Q: The target is a polyketide cyclase from Desulfobacula sp., with this sequence: MILPFDDFLNKKNLYRFNSSFNIDAPLELIWNELINYKKWPDWCKGLQRIEPLDQFDHLQKGNNIRSVWKGALPYTIVVDAVVRDFIQYSFLSFAVTGDLYGEGRCYFLPSRDNTIINFIWNVSPTKLWMKMSSPFARSVFIENHDQIVEQAVTGFTRRIEQKLGFFMLNNLL

The starting binder is this nanobody: QVQLVESGGGLVQAGGSLRLSCAASGSISSLAVWGWYRQAPGKQRELVAIIMSVGITEQADSVKGRFTLSRDNAKNTVYLQMNSLKPEDTAVYYCNVDFPEEYWGQGTQVTVSS

The predicted pose of the binder on its target:
Amino acid sequence: MILPFDDFLNKKNLYRFNSSFNIDAPLELIWNELINYKKWPDWCKGLQRIEPLDQFDHLQKGNNIRSVWKGALPYTIVVDAVVRDFIQYSFLSFAVTGDLYGEGRCYFLPSRDNTIINFIWNVSPTKLWMKMSSPFARSVFIENHDQIVEQAVTGFTRRIEQKLGFFMLNNLL
Amino acid sequence: QVQLVESGGGLVQAGGSLRLSCAASGSISSLAVWGWYRQAPGKQRELVAIIMSVGITEQADSVKGRFTLSRDNAKNTVYLQMNSLKPEDTAVYYCNVDFPEEYWGQGTQVTVSS
């Protein structure tokens, strides 16, 4: 399904999230770990299951992936994500359907010894109870989302630190 | 808040050139990423080009070698120079600024006739 761009941006119950992460590691290492989505369960606590709906092994343009997420709340979120834009070492964007409908953009910026990952995520829930617009219901949704993101960033950072340490040991002179 | 105003769209023959401008009214973070996206009728929005805070630019494969993104910090403006235009470049072009906030322009129509 293709929604007109303006209609999506004006959708009621649209949630807009922005996140920025600074990771002390080279861009190529971070990128190569992130595009290997089959390994995400090794470090991403909130991710229950992930599988391709196509033949692709790594994130790339057109890759369609089903994932199942769970935070602290007693329900799971099942989404299908399709990679739309893909520029190696720089940028990827995706469209999401399923329990959430939306889109995201992820930017990768080298900064001296670090990599900055900037992420925008605009979604509207499709489940009836998630469409409630009361301040309490919105707060619960936002907090659950933020917990899942925090756990993912923590796990990814630890994964990168382990990989970086292993890489440095194997290349000692 | 911040408003993005695109200009420079229009009708052009295949092989021609256009220069799009996007001016921001208001304060834009020095960490912001500026971009151009396009959407043809009945199609999904797609990236055309981005310019990151440190001056790094990237373009979609479909426009590499033909489009150039540049920025004028004194005017708070980004430009998209579009050369060797093709009919498949016909779309509404949107200016975007990301981080820490997300802003979109209203779009400007580019039509390339054969």

Where does it sit?

A: Mostly on the target's strands, where Ile87, Phe91, Tyr107 and Ile120 offer hydrophobic surface alongside charged Arg105. Numbering is sequential along each chain, with no antibody scheme. All structures and outcomes here are computed, with no measurements behind them.

Q: Does D98V, in the binder's CDR3, favour or disfavour binding?

A: It is predicted to favour binding, and becomes the parent, the design that further substitutions build on. Asp98 makes a salt bridge with target Arg105 and a hydrogen bond to Tyr107. Valine gives up both but still rests against target Tyr107 and Ile120. Perhaps burying a carboxylate there costs more than those bonds repay. The pose also shifts, bringing binder Val54 against target Pro110 and removing some contacts, including binder Gln44's hydrogen bond to target Arg84.

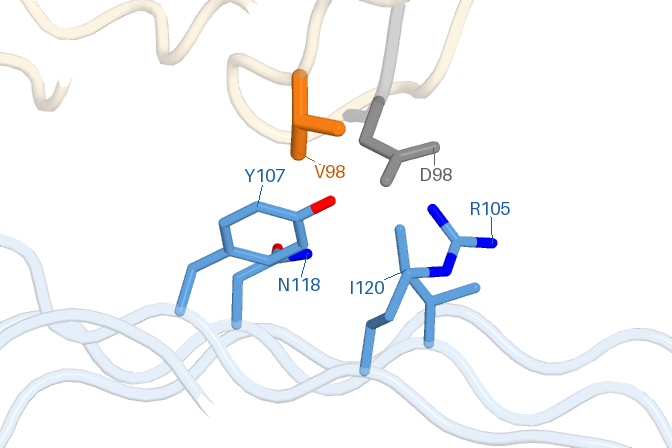
D98V is shown with the old side chain in gray, the new in orange, and target Arg105, Tyr107, Asn118 and Ile120 in blue. Here and below, any dashes link polar atoms that lie close in one sampled model; the text goes by what most predictions agree on, which may be fewer bonds.

Q: How would you classify E58L, in CDR2?

A: As strongly affinity-reducing in the prediction. Leucine touches target Ile87 just as glutamate does, but the pose shifts. A greasier side chain beside a hydrophobic residue is no automatic gain, and this contact alone does not explain the loss.

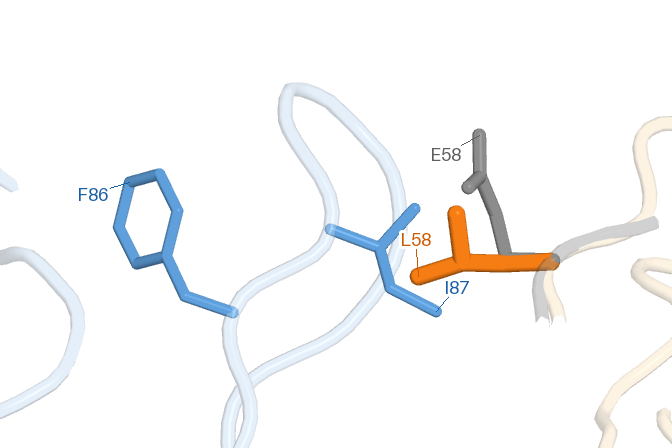
E58L is shown with target Phe86 and Ile87.

Q: With I50G, also in CDR2, would the complex be more or less stable?

A: Far less stable, as modelled. Ile50 lies against target Phe91, whereas the glycine variant has no reliable placement. Removing the side chain probably takes away hydrophobic support for that ring and may loosen the binder's backbone.

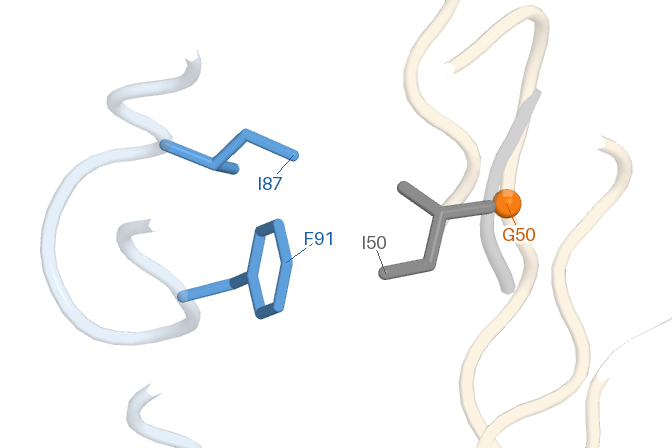
I50G is overlaid on the parent's pose, with target Ile87 and Phe91.

Q: What is expected of V98I?

A: It is expected to reduce affinity, so valine stays. Isoleucine meets the same target residues, Tyr107 and Ile120. Its extra carbon finds no new partner, which suggests that the space suits the smaller side chain.

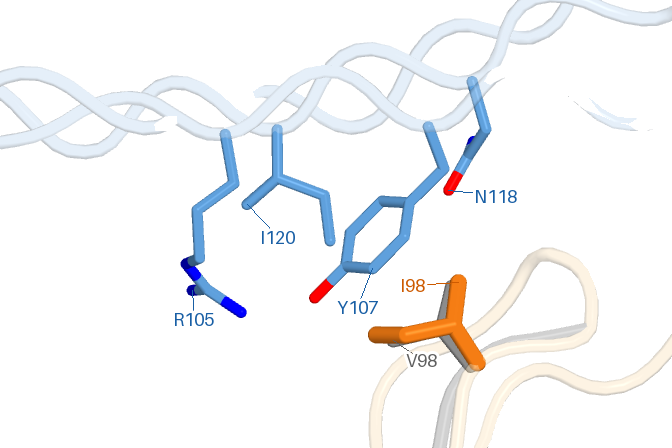
V98I is shown with target Arg105, Tyr107, Asn118 and Ile120.

Q: Does N96L, in CDR3, make a better or worse binder than the parent?

A: It is predicted to bind far worse. Asn96 only grazes target Arg105 and Tyr107, yet with leucine the binding arrangement becomes uncertain. Such light contacts do not explain this; the asparagine may help shape the binder's own loop.

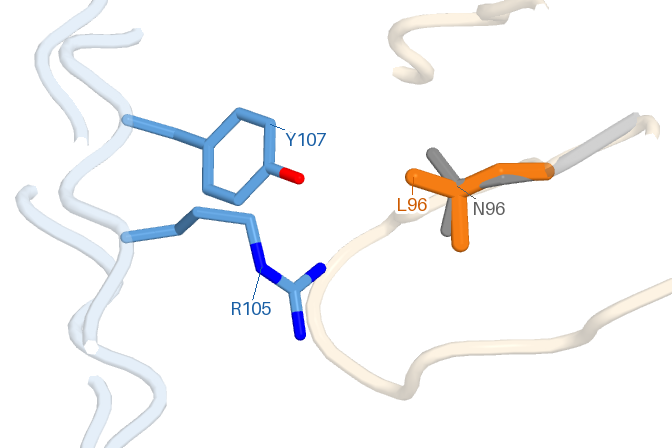
N96L is overlaid on the parent's pose, with target Arg105 and Tyr107.

Q: Does I50A favour or disfavour binding?

A: It strongly disfavours predicted binding. Isoleucine reaches target Phe91, while alanine leaves no dependable model of the complex. A methyl group seems too short, and the resemblance to glycine's result points to lost bulk.

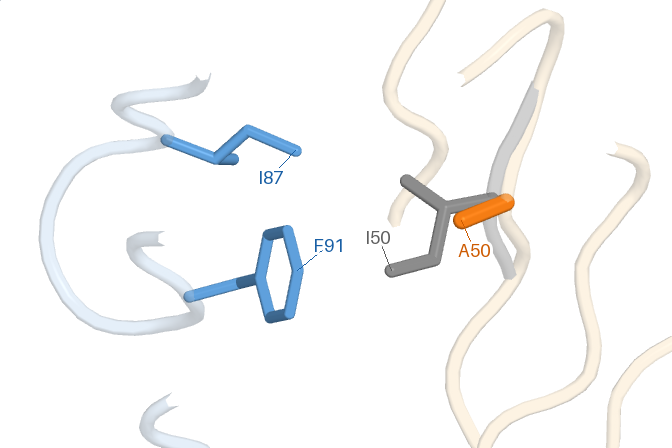
I50A is overlaid on the parent's pose, with target Ile87 and Phe91.

Q: Is E58I enhancing, reducing or neutral?

A: Sharply reducing, for computed affinity. Glu58 lies beside target Ile87, and the isoleucine variant cannot be placed with confidence. Both hydrophobic replacements fare badly, so glutamate's polarity or shape may matter.

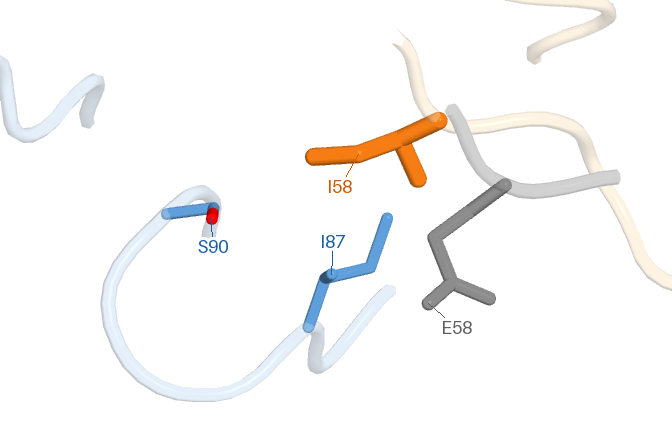
E58I is shown with target Ile87 and Ser90.

Q: How would P100H, in CDR3, affect the complex's stability?

A: The modelled complex is much less stable. Pro100 hydrogen-bonds through its backbone to target Asn18, and histidine leaves the pose unresolved. Proline's ring restricts the backbone and may hold it ready for that bond.

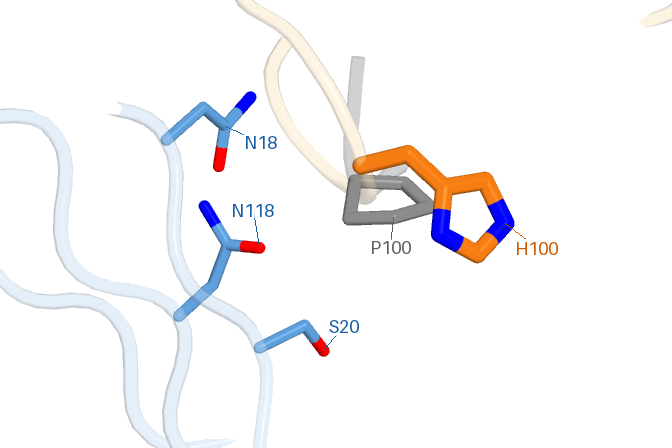
P100H is overlaid on the parent's pose, with target Asn18, Ser20 and Asn118.

Q: Is P100Y expected to enhance or reduce affinity?

A: A large reduction is expected. Tyrosine offers a broad ring and a hydroxyl, but no trustworthy arrangement replaces the one bonded to target Asn18. Extra surface apparently cannot stand in for proline's geometry.

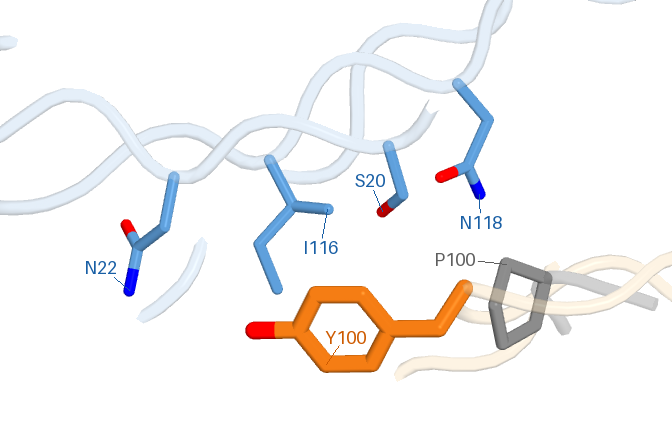
P100Y is shown with target Ser20, Asn22, Ile116 and Asn118.

Q: How does P100K compare with the parent?

A: Its predicted binding is far worse. With flexible, charged lysine, the pose is too uncertain to tell whether the bond to target Asn18 survives. All three replacements are larger than proline and free the backbone, so either change could be responsible.

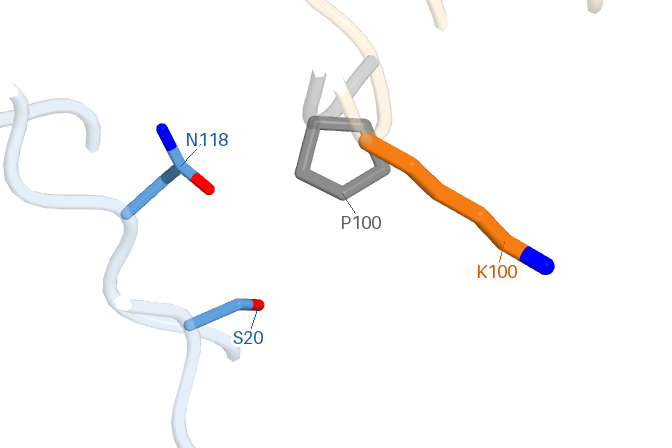
P100K is overlaid on the parent's pose, with target Ser20 and Asn118.

Q: Is binding favoured or disfavoured by E102Q, in CDR3?

A: Heavily disfavoured, the prediction says. Glu102 forms a salt bridge with target Arg105 and leans on Ile120. Glutamine is similar in size but neutral, and gives no convincing pose, which suggests that the charge matters.

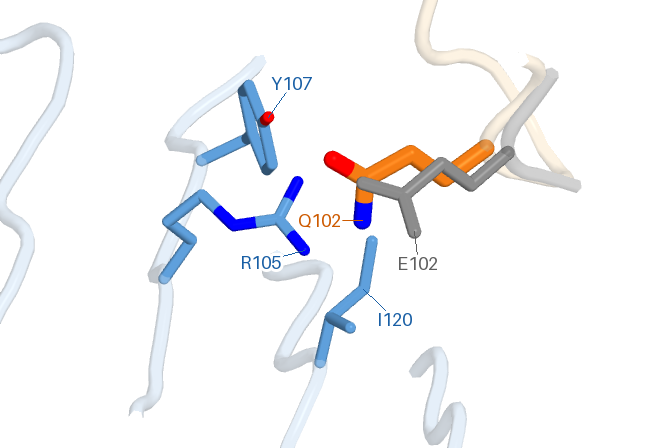
E102Q is overlaid on the parent's pose, with target Arg105, Tyr107 and Ile120.

Q: Which class does E102W fall into?

A: Strongly affinity-reducing, as computed. Tryptophan could in principle cover target Ile120, but it cannot replace glutamate's salt bridge with Arg105, and its placement is unreliable. Lost charge is again a plausible cause, perhaps compounded by bulk.

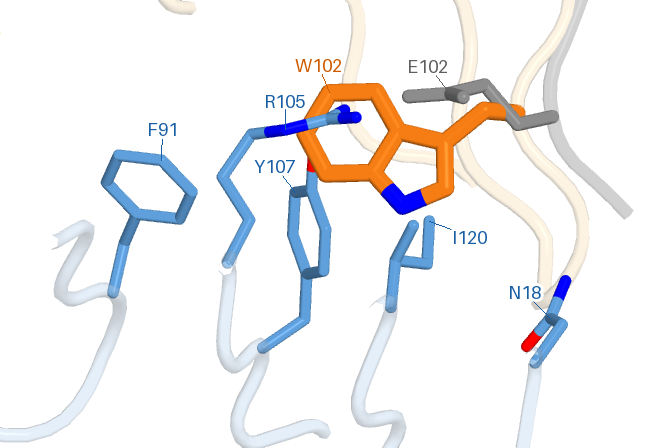
E102W is overlaid on the parent's pose, with target Asn18, Phe91, Arg105, Tyr107 and Ile120.

Q: Would V33A, in CDR1, make the complex more or less stable?

A: More stable in the prediction, and it joins D98V in the new parent. Alanine keeps valine's contact with target Tyr107. Elsewhere, binder Ile50 now reaches that same ring, binder Leu31 meets target Ser111, and binder Gln44 regains its hydrogen bond to target Arg84. The smaller side chain may let the surrounding surfaces settle together.

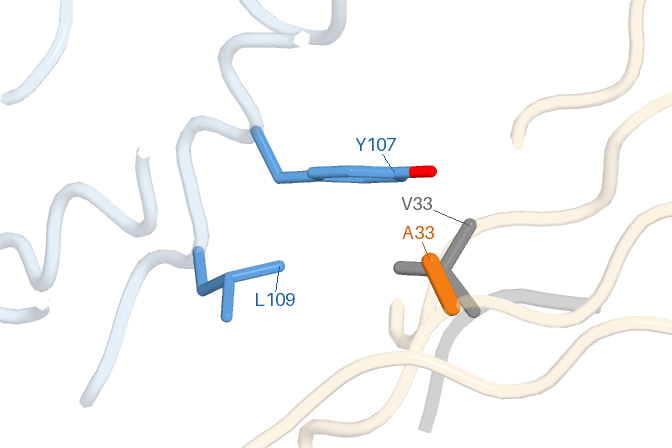
V33A is shown with target Tyr107 and Leu109.

Q: What is the expectation for I56E, in CDR2?

A: Lower affinity is expected, so the parent stays. Either side chain only brushes target Ser90, and the contact changes lie elsewhere. Binder Pro100 gains contacts with target Ser20 and Asn118, while binder Gln44, Ile50 and Phe99 lose their links to target Arg84, Tyr107 and Leu109, respectively. Those losses may outweigh the gains.

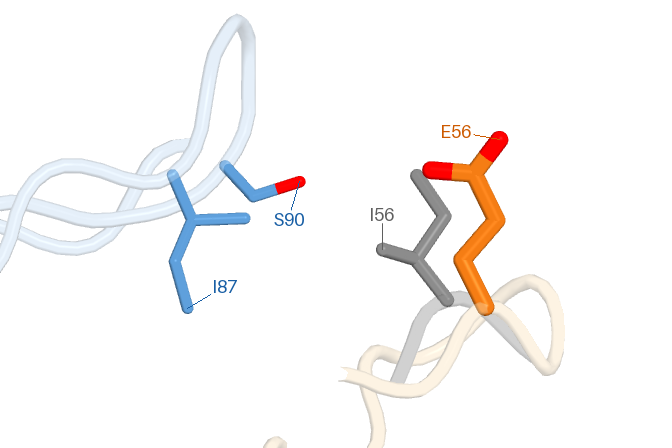
I56E is shown with target Ile87 and Ser90.

Q: With Ala33 in place, does I50A bind better or worse than the parent?

A: Far worse, by prediction, as in the earlier round. Ile50 now touches both target Phe91 and Tyr107, and shortening it again leaves no credible pose. Its bulk appears necessary in either background.

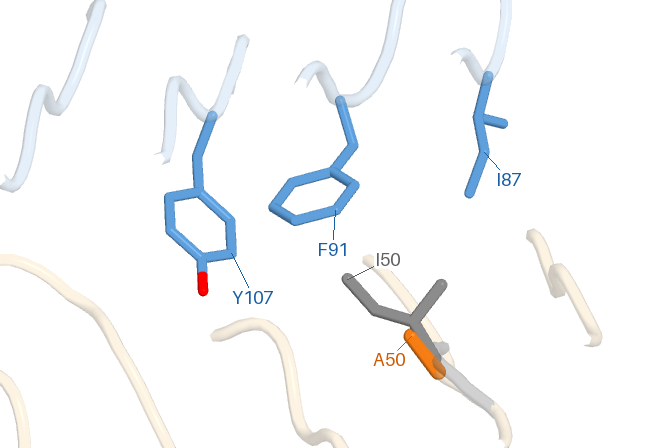
I50A is overlaid on the parent's pose, with target Ile87, Phe91 and Tyr107.

Q: Does V98D favour or disfavour binding in this parent?

A: It is predicted to disfavour binding greatly. Aspartate keeps valine's contacts and restores the salt bridge to target Arg105 and hydrogen bond to Tyr107. Binder Met52 gains contacts and Phe99 trades target Leu109 for Ser20, while binder Leu31 and Ile50 lose target Ser111 and Tyr107, respectively. As in the first round, a small nonpolar residue seems worth more here than those polar bonds.

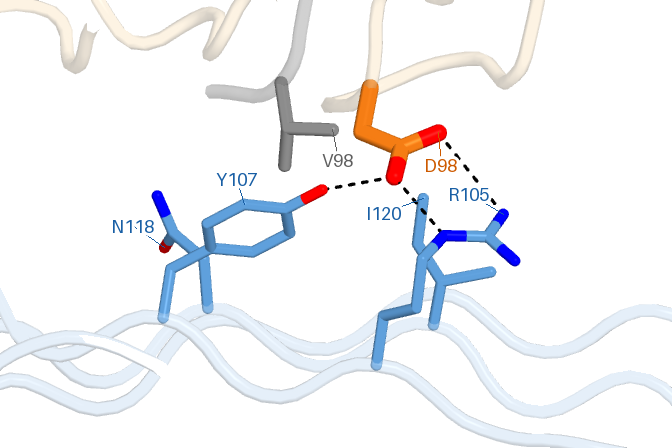
V98D is shown with target Arg105, Tyr107, Asn118 and Ile120.

Q: Which design comes out best overall?

A: The one carrying V33A and D98V, predicted to bind far better than the start, with a confidently modelled interface: QVQLVESGGGLVQAGGSLRLSCAASGSISSLAAWGWYRQAPGKQRELVAIIMSVGITEQADSVKGRFTLSRDNAKNTVYLQMNSLKPEDTAVYYCNVVFPEEYWGQGTQVTVSS

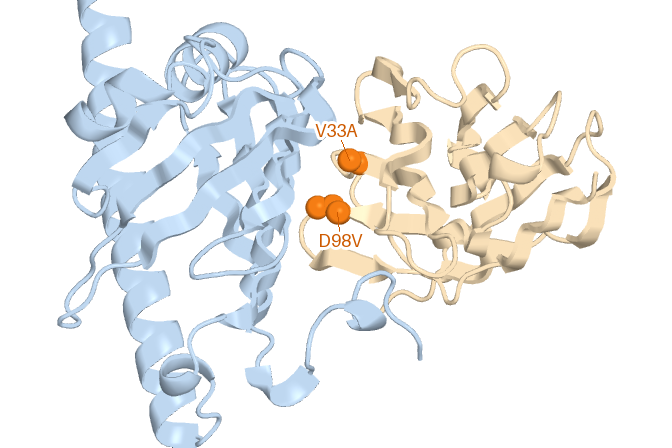
The whole final complex has the target in pale blue, the binder in pale orange, and the V33A and D98V side chains as orange spheres.

Q: What does this target want from a binder?

A: The predictions favour closely fitted nonpolar side chains around target Tyr107. On the binder, that means alanine at 33, valine at 98, which also meets target Ile120, and isoleucine at 50, which also reaches target Phe91. They favour keeping binder Glu102 for its salt bridge to target Arg105, and binder Pro100 with its backbone bond to target Asn18.

They argue against shrinking binder Ile50, placing aspartate or isoleucine at 98, removing the charge at 102, or putting large residues at 100. Hydrophobic replacements at 58 and 96 and glutamate at 56 also fare worse, so even a lightly touching residue is not necessarily free to change.